Client: What are we starting from?

The target, the putative type IV secretion lipoprotein VirB7 from Mucilaginibacter: MRKIFLFAFAALALTACNDPKSQEKAILDDVIKIHDSVMTYDDQLMHNKMKLDTLMNIAKNEEAKARIKDLVGRLNKADSSMSNWMNKFDAAQKGKSHTEIMNYLSEQKKQVKAIDSVVKSAVTESAEYLKPFKK

The starting binder: MSSREFGEHLLKLRLNPSNNEWVRELAREFGLDSMDKYELRRFLRRVRFYLRYLYREGELSADEAERIFEAVLEEVEEILRKRSR

Folding the sequences together gives this model.
């Protein structure tokens, strides 16, 4: 893509791909895709919390109570982490330089990937615990 | 609904007239009247998140994004206010 002539067409493509705004958009789109992936777990996260809260009300075994409390705590932390991240996320970056924007979005991408891992783990572990109680 | 579908719906609604009928339509389509307080706050965060994204993408002006958010916020506050009576 960086060759000479191809310069009329490849240069236009390179300009669109390599200009600061295109680079910022590409990483922002990655951040949004990860956010969207995490949000697909939202319904199951809330459903698992509700089932675990119900089981806690009837649990008699102290080991079961401790496990349920741990799973609910992990689901709550996962939910809070995503909500807090969404609340603070600043896609606009008004007044920031290209370097500042790229650094910010790179850090946000790392953070939302970590949240993705925490959410998936909490949902998967609670779902596994809940399997015997589905019917 | 995906965040992309959600954002596209917000864009379609801003093309409607200035009389805010679009926000009542949004409330019906998303079932805001059936949402609890936690779900409504999560919905508002999603609206704000996506309006910032659409502004960055050049799909909205800052004034348009602000007007859309304020209209949705006002509708959510009205839903909550009616429940407290």

Consultant: The binder lies against the target mainly through its third helix. Its F49 and Y53 meet nonpolar side chains, while R42, R56 and E57 form salt bridges. All structures and outcomes here come from comparing computed models, not from measurement.

Client: Suppose Y38Q and A62E go into the binder. What happens?

Consultant: Predicted binding improves, making this the current lead. Position 38, in helix 3, loses its contacts with target M46 and D79, but E62, in helix 4, gains a salt bridge to target K94. That bridge may explain the gain, though neither mutation is isolated.

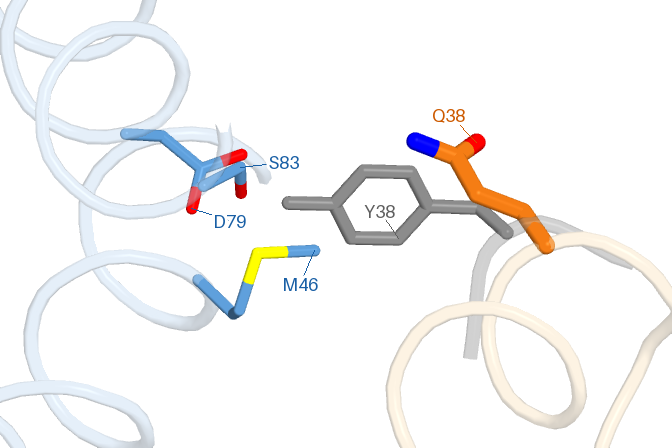
Y38Q near target M46, D79 and S83, with the old side chain gray, the new one orange and target residues blue. The close-ups each come from a single predicted structure, whose polar contacts are dashed; the description keeps to bonds found in a majority of the models.

Client: With R4Y and E57K, is the binder stronger or weaker?

Consultant: Weaker, by prediction, with no reliable placement on the target. Binder R4 has no steady contact to lose, but E57 pairs with target K25, which a lysine would probably repel.

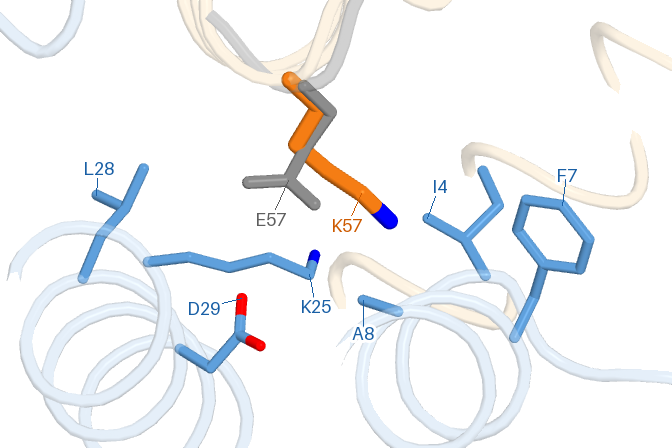
E57K, overlaid on the earlier pose, near target K25, L28 and D29.

Client: Do L54V and E59F leave it better or worse than the current lead?

Consultant: Worse in the model, which finds no convincing pose. Neither L54 in helix 3 nor E59 in the following loop steadily touches the target, so contacts don't explain this.

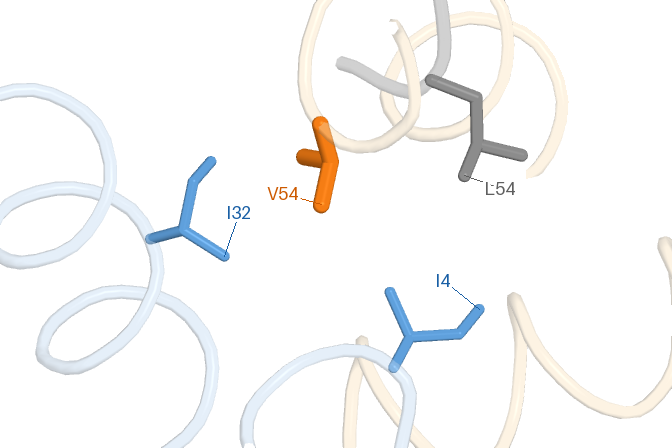
L54V, overlaid on the earlier pose, near target I4 and I32.

Client: Is binding better after S3N and G7F, in helix 1?

Consultant: No, it is predicted to be worse, and the pose is uncertain. In the current lead, S3 hydrogen-bonds to target D36 and G7 makes no steady contact. Larger side chains might disturb that bond.

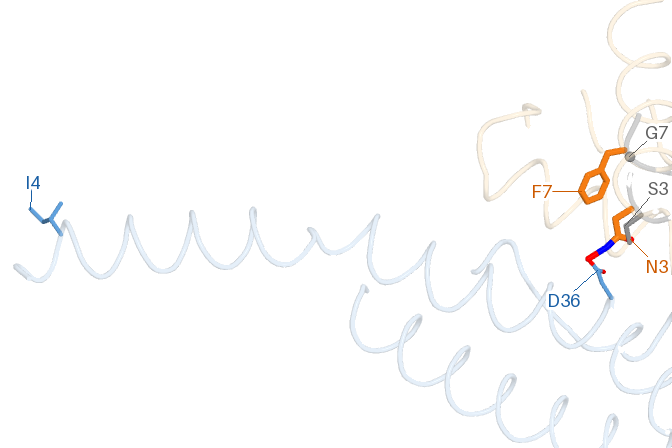
S3N and G7F near target I4 and D36.

Client: I only have budget for improvements. Does R42M with R45A qualify?

Consultant: It does; predicted binding rises sharply, and this becomes the current lead. Position 42 trades salt bridges with target D42 and D79 for packing against M39, D79, M82, S83 and M86. Position 45 loses its hydrogen bond to target S83, but the alanine nestles against S83 and M86. Binder Q38 also gains hydrogen bonds to target K49 and D79. Nonpolar side chains seem to suit this methionine-rich patch.

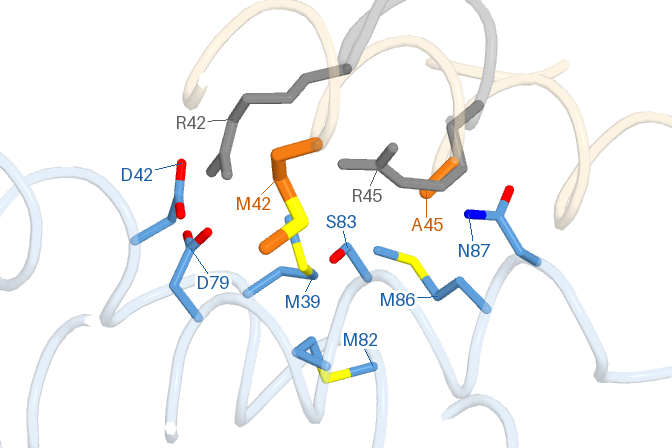
R42M and R45A among target M39, D42, D79, M82, S83 and M86.

Client: Does binding survive R52Q and R83Q intact?

Consultant: Yes, it is predicted to be about unchanged, so the current lead stays. Position 52 swaps hydrogen bonds to the target backbone at N87 and F89 for one at A91. Binder R48 picks up the vacated sites, perhaps compensating. Position 83 makes no steady contact either way.

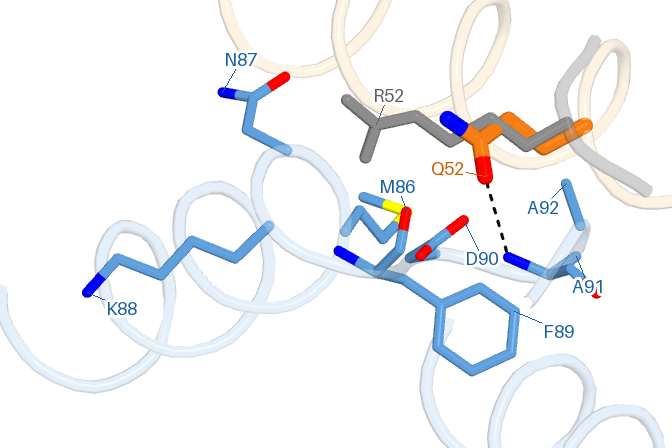
R52Q beside target N87, F89 and A91.

Client: What would F49W and E57K do?

Consultant: Binding would probably weaken greatly, and no dependable pose emerges. Binder F49 sits among target I32, H35, W85, M86 and F89, where tryptophan may be too bulky. E57K again removes the partner of target K25, so either could be responsible.

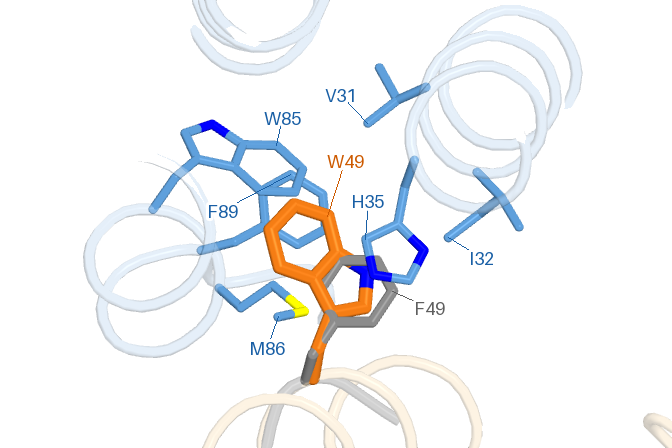
F49W, overlaid on the earlier pose, among target I32, H35, W85, M86 and F89.

Client: Would you call the M42R, A45Q mutant stronger or weaker?

Consultant: Much weaker, in the prediction. Arginine recovers the salt bridges to target D42 and D79 but loses methionine's packing, and Q45 only grazes target S83, M86 and N87. The bridges apparently cannot replace a close fit.

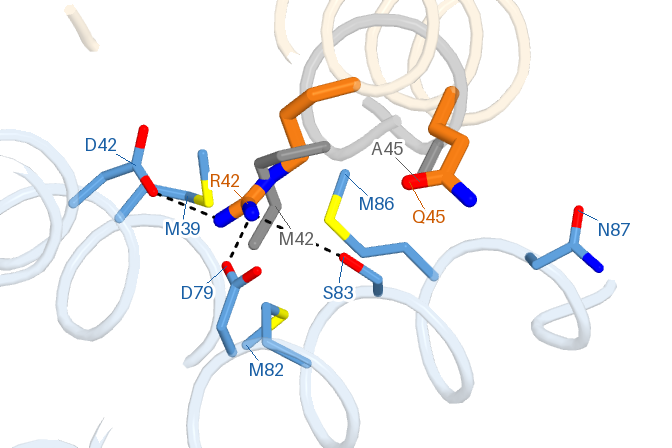
M42R and A45Q near target D42, D79, S83, M86 and N87.

Client: Tell me how M42E with R46L compares with the current lead.

Consultant: Far worse, as modelled. E42 gives up the packing and brings a negative charge near target D79, while binder Q38 loses its hydrogen bonds. L46 merely brushes target M39 and M86, which the longer arginine packs against.

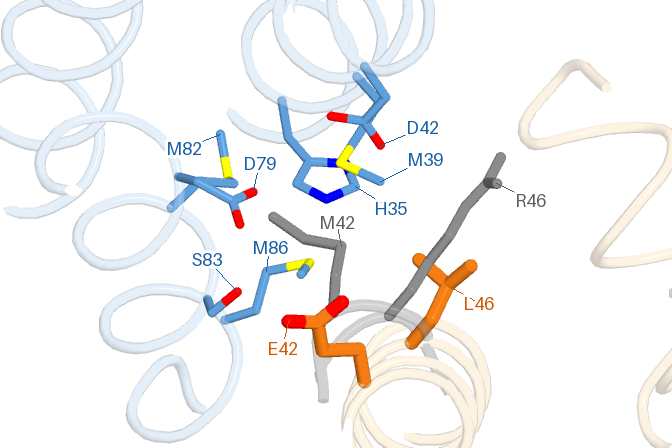
M42E and R46L near target M39, D42, D79 and M86.

Client: Is binding better after Y53H and E62R?

Consultant: No, it is predicted to be far worse, and the binder sits differently. Y53 covers target L28 and I32, whereas the smaller, more polar histidine ends up skimming S83. R62 cannot keep the salt bridge to target K94. Both losses may contribute.

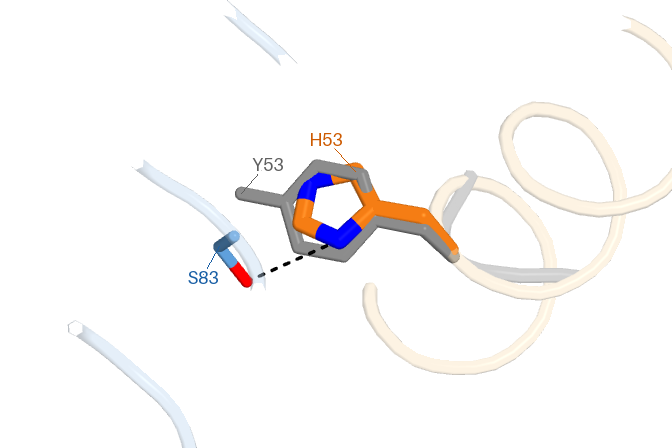
Y53H near target S83, with the old binder overlaid on the new pose.

Client: Does E39D with R56N earn a place in my budget?

Consultant: It doesn't; expected binding falls steeply. D39 keeps its contact with target M46 and gains a salt bridge to K49, but lies near the like-charged D79. N56 still touches target A91, yet loses arginine's bridge to E24 and backbone hydrogen bond to A92, probably being too short and uncharged.

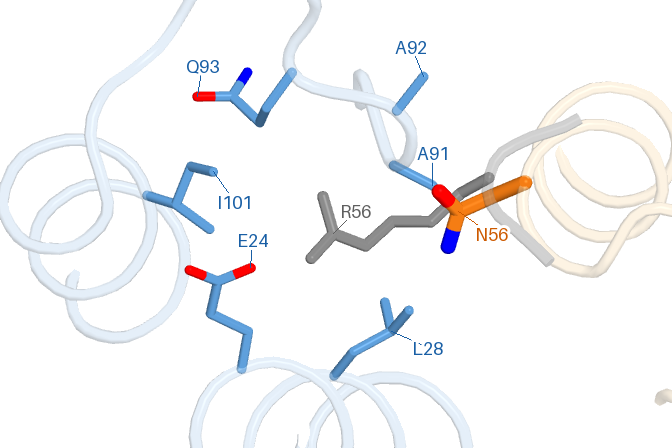
R56N near target E24, A91 and A92.

Client: Does binding hold up under Q38R and Y50G?

Consultant: No, predicted binding weakens greatly and the pose shifts. R38 forms a salt bridge with target D79 but loses glutamine's hydrogen bond to K49. Glycine removes Y50's packing on target H35 and hydrogen bond to D36, and may also loosen helix 3.

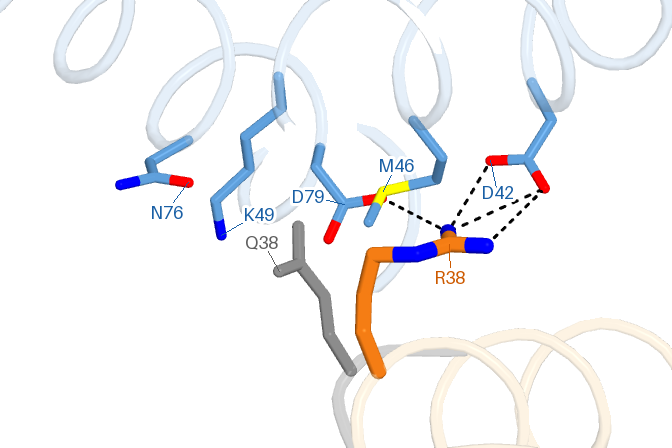
Q38R near target M46, K49 and D79.

Client: Suppose we introduce G7R and K82R. What then?

Consultant: Binding would likely improve, and this becomes the current lead. Where glycine makes no steady contact, R7 reaches from helix 1 to form a salt bridge with target D36. Position 82 has no lasting target contact before or after, so the bridge is the likelier cause.

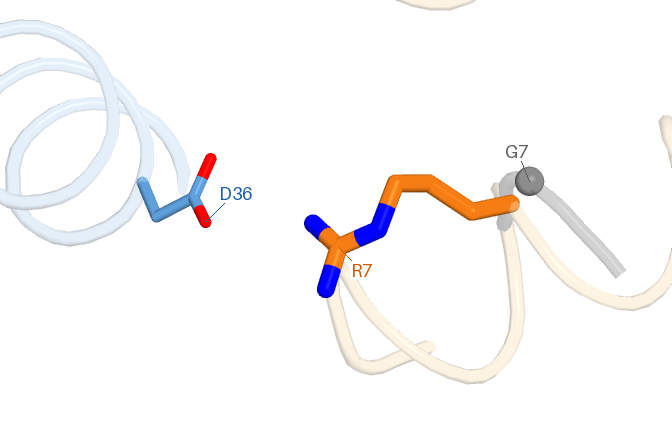
G7R beside target D36.

Client: Stronger or weaker with Q38R and R56Y?

Consultant: Much weaker, by prediction. R38 again bridges to target D79 and loses K49. Y56 rests against target K21, L28 and A91 but gives up the E24 bridge and A92 backbone bond, suggesting that packing alone is insufficient there. Binder M42 also loses contact with target M82 and M86.

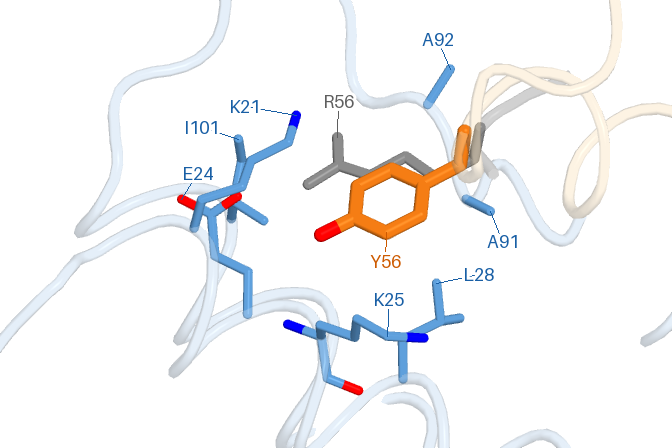
R56Y near target K21, E24, L28, A91 and A92.

Client: Are R52K and E62K better or worse than the current lead?

Consultant: Far worse in the model. K52 keeps the hydrogen bonds to the target backbone at N87 and F89, but K62 loses the bridge to target K94. That points toward the charge reversal, although binder R56 also shifts its backbone bond from target A92 to A91.

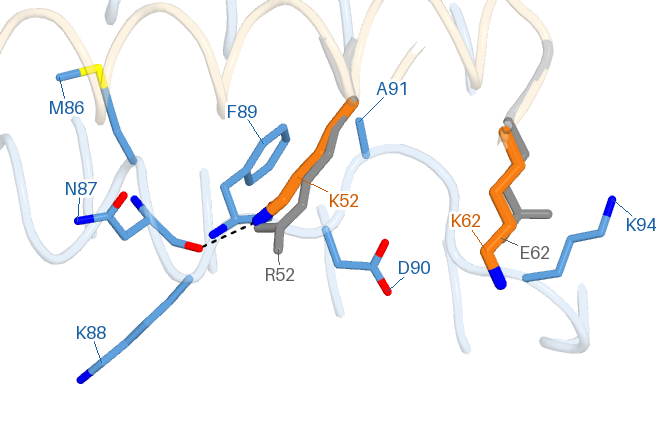
R52K and E62K near target N87, F89 and K94.

Client: Is binding better after M42K and R52M?

Consultant: No, predicted binding is about level, so the current lead stays. K42 keeps most of methionine's packing while bridging to target D42 and D79, though binder Q38 loses its hydrogen bonds. Charge thus seems tolerable here if the packing remains. M52 trades its backbone bonds for contact with target D90, and binder R48 again fills in.

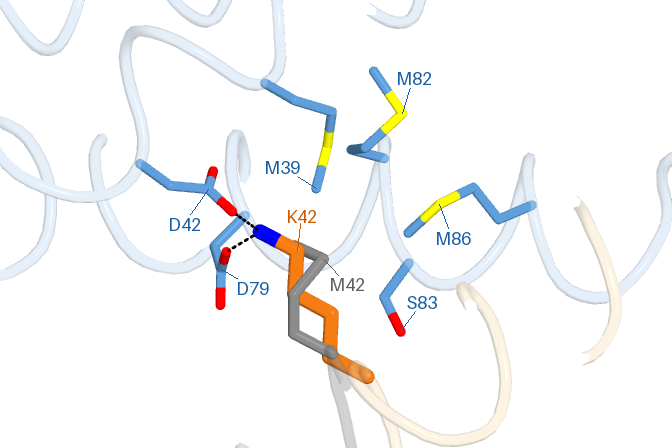
M42K among target M39, D42, D79, S83 and M86.

Client: Would Q38H with Y53K be worth paying for?

Consultant: No; predicted binding drops sharply, with no trustworthy pose. Histidine may not reproduce Q38's hydrogen bonds to target K49 and D79, and lysine is probably a poor substitute for Y53's ring against target L28 and I32.

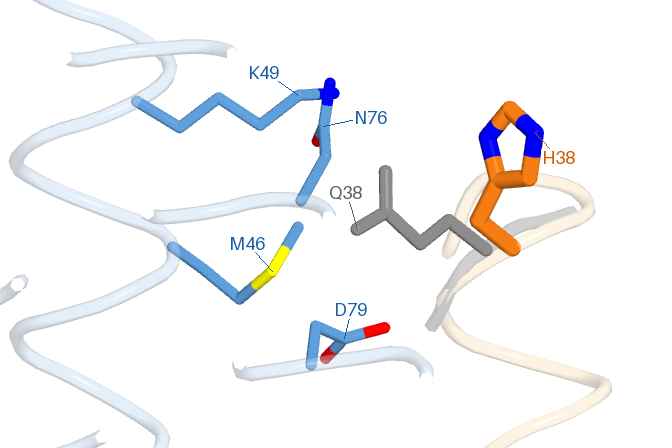
Q38H, overlaid on the earlier pose, near target M46, K49 and D79.

Client: Which design comes out best overall?

Consultant: The one carrying G7R, Y38Q, R42M, R45A, A62E and K82R. It is predicted to bind far better than the start, with a confidently modelled interface.

Its sequence: MSSREFREHLLKLRLNPSNNEWVRELAREFGLDSMDKQELRMFLARVRFYLRYLYREGELSEDEAERIFEAVLEEVEEILRRRSR

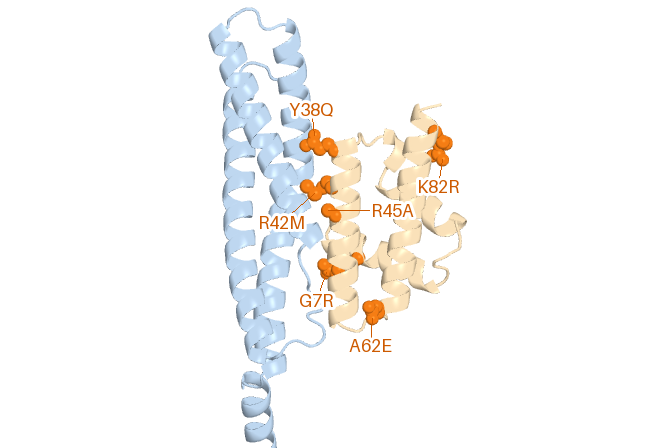
The final complex, with the target pale blue, the binder pale orange and side chains that differ from the start as orange spheres.

Client: So what does this target want from a binder?

Consultant: The predictions favor close packing along helix 3: methionine at 42 and alanine at 45 against the target surface around M86, F49 against W85 and F89, and Y53 over L28 and I32. Around these, they favor matched polar partners: binder R7 and Y50 for target D36, Q38 for K49 and D79, R56 for E24 and the A92 backbone, E57 for K25, and E62 for K94. Position 52 looks flexible, and lysine appears acceptable at 42.

They disfavor positive charge at 57 or 62, glutamate or arginine at 42, arginine at 38, and replacing R56 or the aromatic rings at 49, 50 and 53. Because every mutant pairs two mutations, each preference remains an inference.